The target is a putative endonuclease from Bacteroidota.

Target sequence: MIYSVYILYSDTSDRYYIGHTGNVEKRLYEHNNPEVQTKYTSKYLPWRIVAHIEVSQDRGEAMKLERFIKQQKSRNFIESLIANQKDIEFIEKLMSSALSKSQ

Starting minibinder sequence: QDIDDIIKKIRRLAREALSSETLTPETAAKTIKKMLKIARTATSLGDDDDDFAAALAKLNKIKNNNKRRLYEYYIIIIYLYFILKRRLLRARAA

Here is the predicted structure of the unmutated complex.
């Protein structure tokens, strides 16, 4: 099972959501379905995927990447990631930064 | 064995495929096979390696689903590049 980090965008609220999952398509359906239990994402429907990065079979690595993106607390960083997610050198730098440890 | 040169060759293949306006399931599969062939010159990678088997199964699922999503093709190529790089770096360190 490959774990991914994804970024959703809400056109109606101009908001981003960042998460990780083993199944991005199922997770997108859950976020857009009012019967599913996420209170934050149900307020800002509908959502669409704007970034998808497959990380590894190690969930901990996907969690580290998710945390790194969130810790930037920067909309500009999120938008730069979205614009550069097809650039292998950009993703390589992103992964290296996110997975180099700080205790 | 020059592991760093092999990694650079694989990265170049991935970058060229990702910059193509005409990326298809067929050209993505060809790129992946070229990347694997080059990696095999420096490390023992079998057809049944768990990471590669998972990636090839995902590519076959996209092909058989009659659905084309360009972002999925580049996601798979980037993922495989990182898996190959890690495997090659482990082989160098051993």
């Amino acid at each position: 099972m490959i774990y991914s980090v994804y970024i959703l965008y809400s056109d109606t609220s101009d908001r981003y959501y960042i998460g990780h999952t083993g199944n991005v398509e199922k997770r997108l359906y859950e976020h857009n379905n009012p019967e599913v239990q996420t209170k934050y994402t149900s307020k800002y429907l509908p959502w669409r995927i704007v970034a998808h990065i497959e990380v590894s079979q190690d969930r901990g690595e996907a969690m580290k990447l998710e945390r790194f993106i969130k810790q930037q607390k920067s909309r500009n960083f999120i938008e730069s990631l979205i614009a550069n997610q097809k650039d292998i050198e950009f993703i390589e730098k992103l992964m290296s930064s996110a997975l180099s440890k700080s205790q | 064995q020059d592991i760093d040169d092999i990694i650079k060759k694989i990265r170049r293949l991935a970058r060229e495929a990702l910059s193509s306006e005409t990326l298809t399931p067929e050209t993505a599969a060809k790129t992946i096979k070229k990347m694997l062939k080059i990696a095999r010159t420096a490390t023992s990678l079998g057809d049944d390696d768990d990471d590669f088997a998972a990636a090839l199964a995902k590519l076959n699922k996209i092909k058989n689903n009659n659905k084309r999503r360009l972002y999925e093709y580049y996601i798979i190529i980037i993922y495989l590049y990182f898996i190959l790089k890690r495997r090659l770096l482990r082989a160098r360190a051993a």

All structures and binding outcomes described here are computed predictions, not measurements.

## Mutant 1

The binder replacements R11L, R15K, K58Y and Y79K together have a strongly negative predicted effect. In the parent sequence, binder R11, R15 and K58 form salt bridges with target E92, E89 and E54, respectively, while binder Y79 lies against target I2, E54, V55 and S56. The mutant cannot be placed reliably on the target. Lost charge pairing and aromatic packing are plausible causes, and the starting design remains the parent sequence.

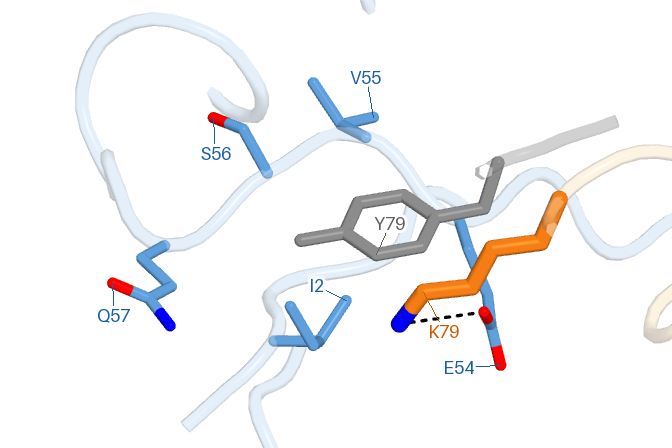
Binder Y79K near target I2 and E54 to Q57, with the old side chain gray, the new one orange and target residues blue. Each close-up shows one of several predicted models, with close polar atoms joined by dashes; some don't hold up in repeat predictions, and the text doesn't count them.

## Mutant 2

Combining R11P, R15F, Y79D and F82H is also predicted to be strongly negative, and yields no dependable binding mode. Binder helix 1 loses the arginines that pair with target E92 and E89. Helix 4 loses Y79 as well as F82, which rests against target I91, E92 and M95. The more polar substitutes probably cover these surfaces poorly, although no single replacement can be blamed.

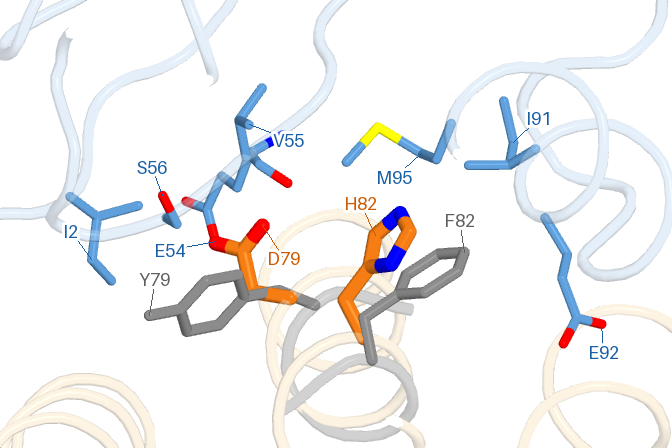
Binder F82H and Y79D, overlaid on the parent pose, near target I2, E54, V55, S56, I91, E92 and M95.

## Mutant 3

For K58V, I75L, I76L and Y79F, the predicted effect is negative. Binder F79 preserves the tyrosine's packing, but positions 58, 75 and 76 all lose touch with target E54. Binder Y74 and F82 also lose packing with target Q85 and M95, respectively. New hydrogen bonds from binder Y71 to target H52 and Q85 apparently do not compensate, and the mutant is discarded.

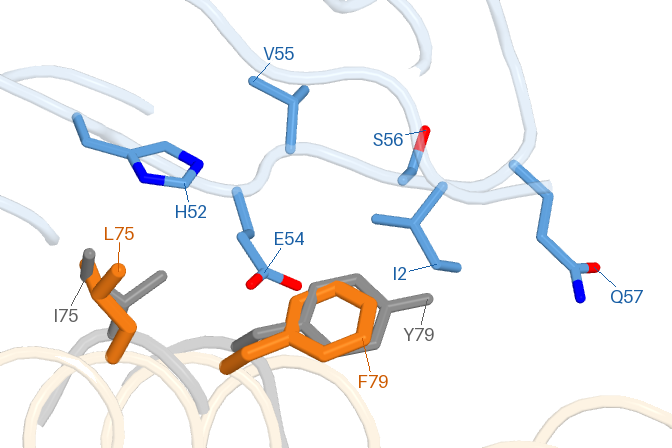
Binder Y79F and I75L with target I2, H52 and E54 to Q57.

## Mutant 4

I75P, in binder helix 4, has a positive predicted effect. Proline sits against target H52 and E54 just as isoleucine does, so the differences lie elsewhere. Binder K58 gains a hydrogen bond to the backbone of target I2, and binder Y71 and F82 gain packing with target I49 and I88. Meanwhile, binder R11 and Y81 lose their polar links to target E92, and binder Y79 leaves target S56.

Proline usually disturbs a helix, but near the start of this one it may adjust how the binder is seated. The contacts alone do not establish the cause. This mutant becomes the parent sequence.

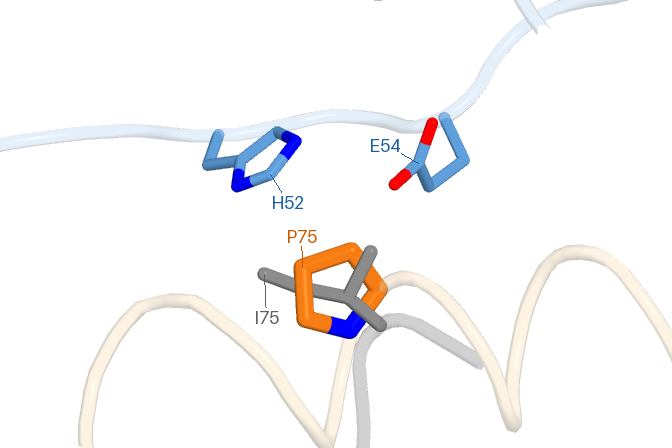
Binder I75P beside target H52 and E54.

## Mutant 5

The predicted effect of K85Y is negative. The lysine in binder helix 4 forms a salt bridge with target E92, whereas the tyrosine only grazes it. Losing the charge pair without another polar contact in its place is the likely cost, and the parent sequence keeps K85.

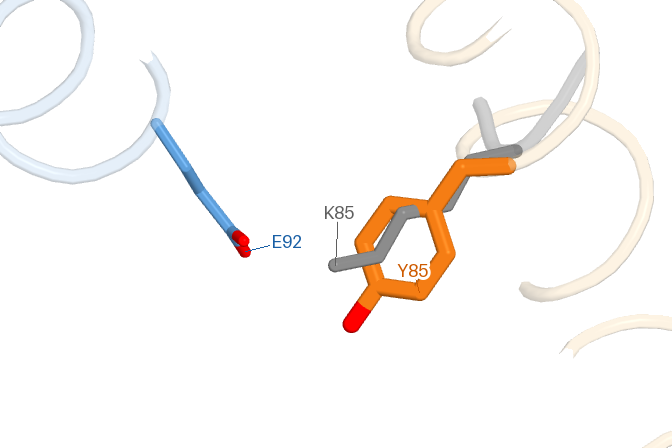
Binder K85Y beside target E92.

## Mutant 6

I38L, K58R, Y71E and K85R together give a negative predicted effect. Binder R58 keeps the salt bridge to target E54 but not the hydrogen bonds to target I2 and S4. Binder E71 gives up the tyrosine's contacts with target I49 and H52, and binder R85 fails to engage target E92 despite its charge. Binder position 38 makes no lasting contact with either side chain. Links from binder R11 and Y81 to target E92 return, but the set is not kept.

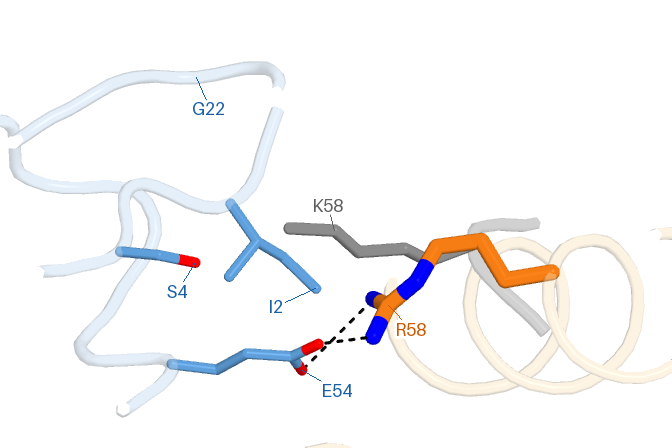
Binder K58R with target I2, S4, G22 and E54.

## Mutant 7

K58R alone is predicted to be neutral. The salt bridge from binder helix 3 to target E54 persists, while the hydrogen bonds to target I2 and S4 disappear, as does the contact of binder A54 with target I2. These lost contacts therefore seem to contribute little. The parent sequence is unchanged.

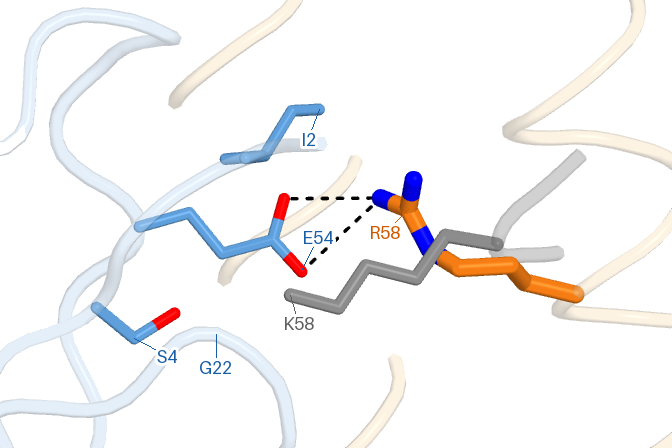
Binder K58R near target I2, S4, G22 and E54.

## Mutant 8

With R11E, R15E, K61L and F82L, the predicted effect is strongly negative, and no trustworthy complex emerges. Reversing the charges on binder helix 1 removes the partner of target E89 and probably repels the acidic E89 and E92 patch. Leucine also offers less surface than binder F82 to target I88, I91 and E92. Binder K61 has no stable contact to lose.

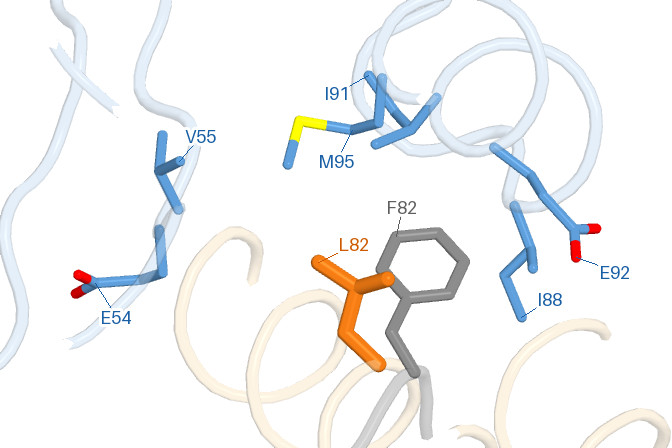
Binder F82L, overlaid on the parent pose, near target I88, I91, E92 and M95.

## Mutant 9

K61E leaves predicted binding essentially unchanged and is not adopted. Neither side chain at this position in binder helix 3 engages the target consistently, which may explain why a charge reversal is tolerated. Nearby binder K58 loses its hydrogen bond to target I2 and its packing with target E54 at no evident cost.

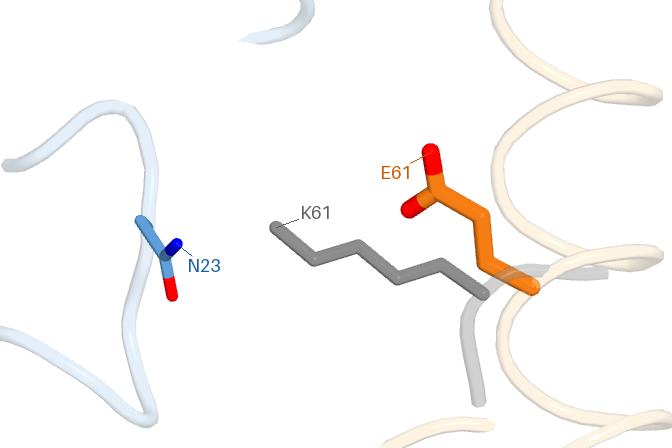
Binder K61E with target N23.

## Mutant 10

The predicted effect of L18V is neutral. Leucine in binder helix 1 rests against target I88, while the shorter valine only brushes target K86. The leucine contact may be dispensable because binder Y81 and F82 also cover target I88. The parent sequence retains L18.

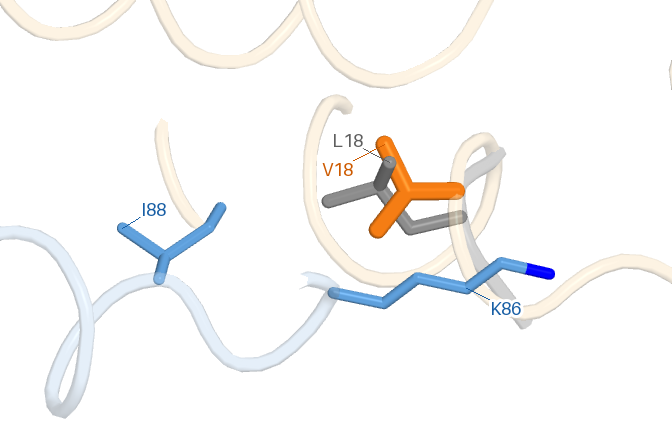
Binder L18V near target K86 and I88.

## Mutant 11

On its own, Y71E has no appreciable predicted effect and is not carried forward. Binder position 71 loses its packing with target I49 and its backbone hydrogen bond to target H52, so neither appears essential. Since K58R is also neutral alone, the decline in mutant 6 may stem from K85R, I38L or the combination.

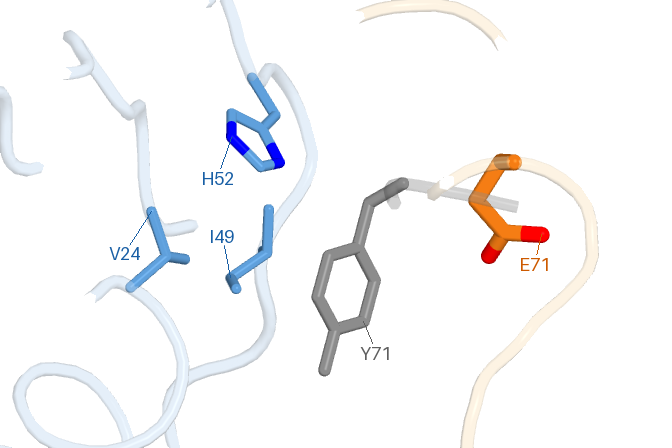
Binder Y71E with target V24, I49 and H52.

## Mutant 12

R11Y, D50H, Y74Q and K85N produce a strongly negative predicted effect, leaving the binder's placement uncertain. In the parent sequence, binder R11 and D50 make only glancing contacts. Binder Y74, however, lies against target Q85 and K86 and hydrogen-bonds to the former, and binder K85 pairs with target E92. These helix 4 positions are the likelier sources of the loss, though neither is isolated here.

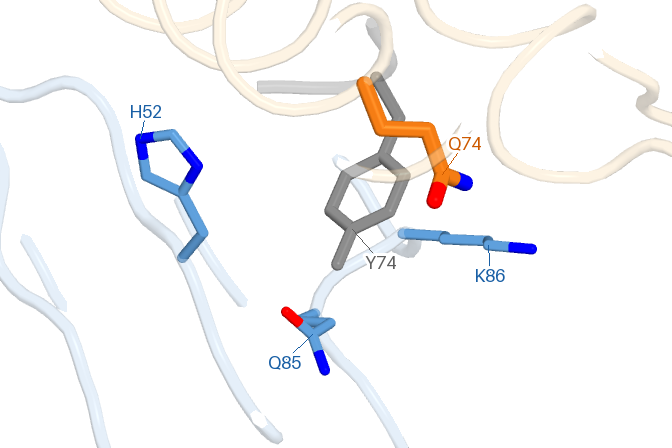
Binder Y74Q, overlaid on the parent pose, near target H52, Q85 and K86.

## Mutant 13

The combination of Y71E, P75S, I76W and I78V is strongly negative in the prediction. Binder S75 and W76 add hydrogen bonds to target H52 and E54, but the smaller binder V78 keeps target I91 without reaching K86, and binder E71 makes only faint contacts. Binder D51 and K58 also lose their hydrogen bonds to target Q57 and I2. Removing the proline and adding a bulky neighbor may unsettle the fit more than the new bonds help.

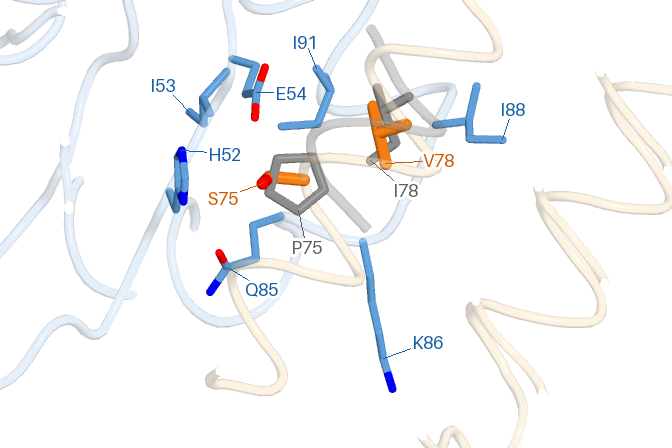
Binder I78V and P75S with target H52, E54, K86 and I91 among the surrounding residues.

## Mutant 14

K58L has a neutral predicted effect. Binder L58 only skims target I2 and E54, giving up the lysine's hydrogen bonds and salt bridge. Even the charge at this position thus appears optional in the current parent sequence, which stays as it is.

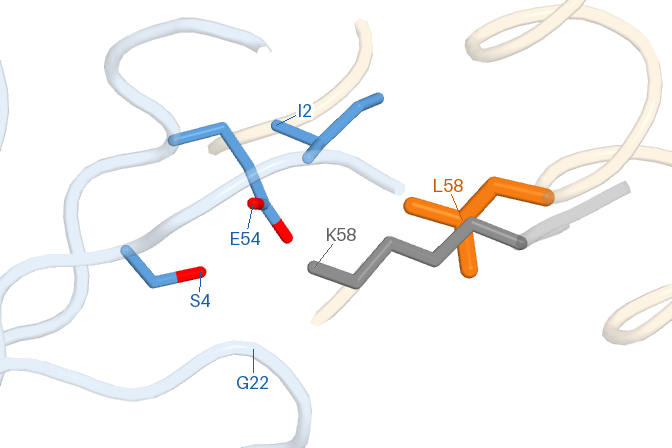
Binder K58L with target I2, S4, G22 and E54.

## Mutant 15

For D51F, A54I, I78V and F82H, the predicted effect is strongly negative. Binder F51 trades a hydrogen bond with target Q57 for packing, and binder I54 loses target I2. In helix 4, binder V78 shifts from target K86 to I88, while binder H82 keeps target E92 but leaves I88 and I91. Poorer coverage of these hydrophobic target residues is a plausible contributor.

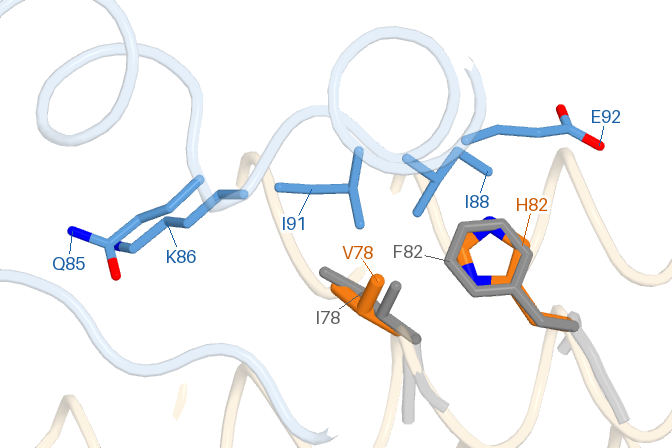
Binder I78V and F82H with target Q85, K86, I88, I91 and E92.

## Mutant 16

R15K makes little difference to predicted binding and is not retained. Lysine preserves the salt bridge from binder helix 1 to target E89, suggesting that either positive side chain serves. This replacement alone is therefore unlikely to account for mutant 1.

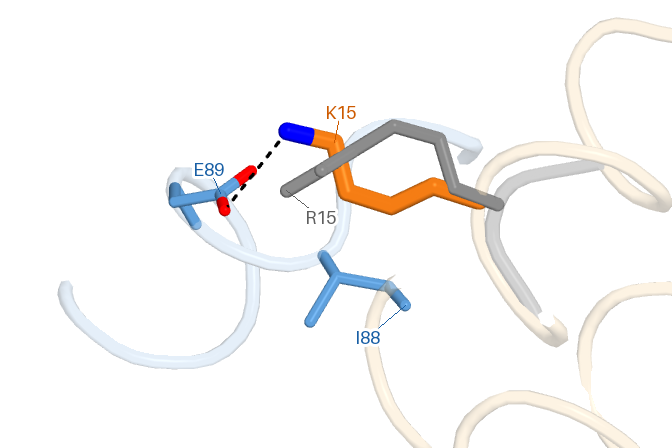
Binder R15K beside target I88 and E89.

## Mutant 17

R68E is predicted to be neutral. This binder loop position has no persistent target contact before or after. Neighboring binder R69 gains a salt bridge with target E25 without apparent benefit, and the parent sequence stands.

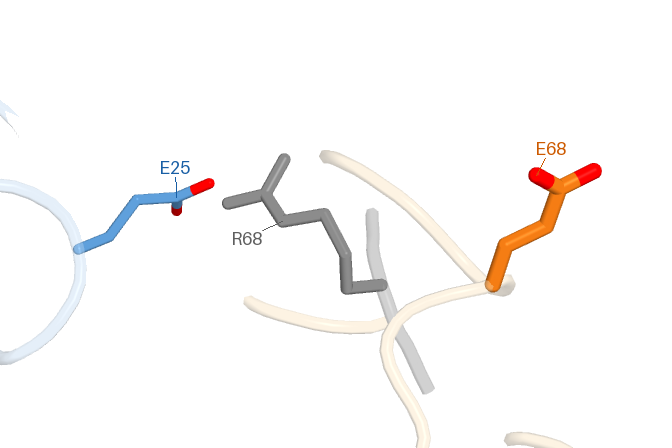
Binder R68E with target E25.

## Mutant 18

Together, K58R, N65R, Y81F and K85Y have a positive predicted effect. In the binder loop, R65 forms a salt bridge with target E25, which asparagine hardly reaches. Binder F81 maintains packing with target I88, and binder R58 still pairs with target E54, although binder A54 loses target I2. Target E92 now accepts a hydrogen bond from binder Y85 and regains its salt bridge with binder R11.

Alone, K58R is neutral and K85Y is negative, so the gain presumably comes from N65R, Y81F or an interplay among the replacements. Y85 may be tolerated here because target E92 has polar partners again. All four replacements are carried forward.

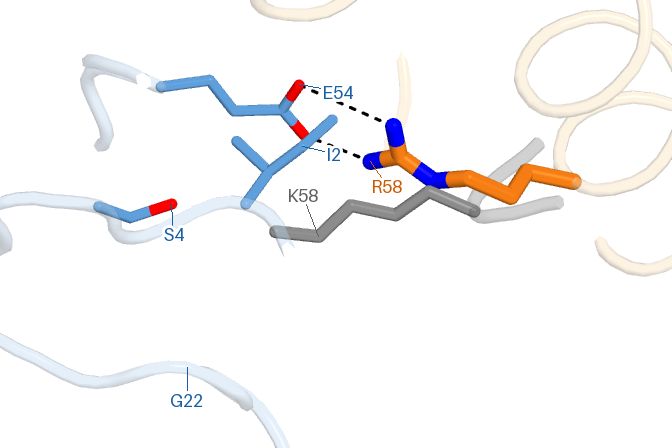
Binder K58R alongside target I2, S4, G22 and E54.

## Final design

Mutant 18 is the best design overall. It carries K58R, N65R, I75P, Y81F and K85Y, and their combined predicted effect relative to the start is strongly positive.

Final binder sequence: QDIDDIIKKIRRLAREALSSETLTPETAAKTIKKMLKIARTATSLGDDDDDFAAALARLNKIKNRNKRRLYEYYPIIIYLFFILYRRLLRARAA

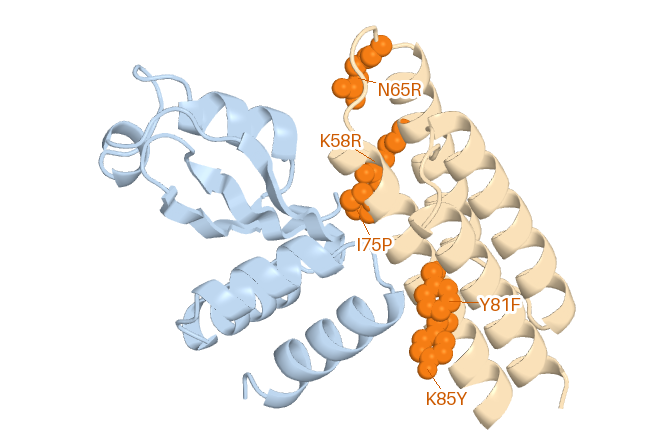
The whole final complex, with the target pale blue, the binder pale orange and the side chains that differ from the start as orange spheres.

## What the target favors

The predictions favor a binder whose helix 4 presents a broad hydrophobic and aromatic face. Binder Y74 and I78 cover target Q85, K86 and I91, binder F81 and F82 cover target I88, I91 and E92, and binder Y79 covers target I2 and E54 to S56. Proline at binder position 75, against target H52 and E54, is the only replacement predicted to help on its own.

Around this face, the predictions favor partners for the target's glutamates: arginine or lysine at binder position 15 for target E89, arginine at 65 for target E25, and a salt bridge or hydrogen bond from 85, joined by binder R11, for target E92. Binder positions 18, 58, 61, 68 and 71 tolerate the single replacements tried, so a modelled contact is not always an important one.

The changes to avoid are removing or reversing the positive charges on binder helix 1, leaving target E92 without a polar partner, shortening binder I78, and putting more polar side chains at binder positions 74, 79 or 82. Apart from K85Y, the evidence for these cautions comes from mutants with several replacements, so each position's share is an inference.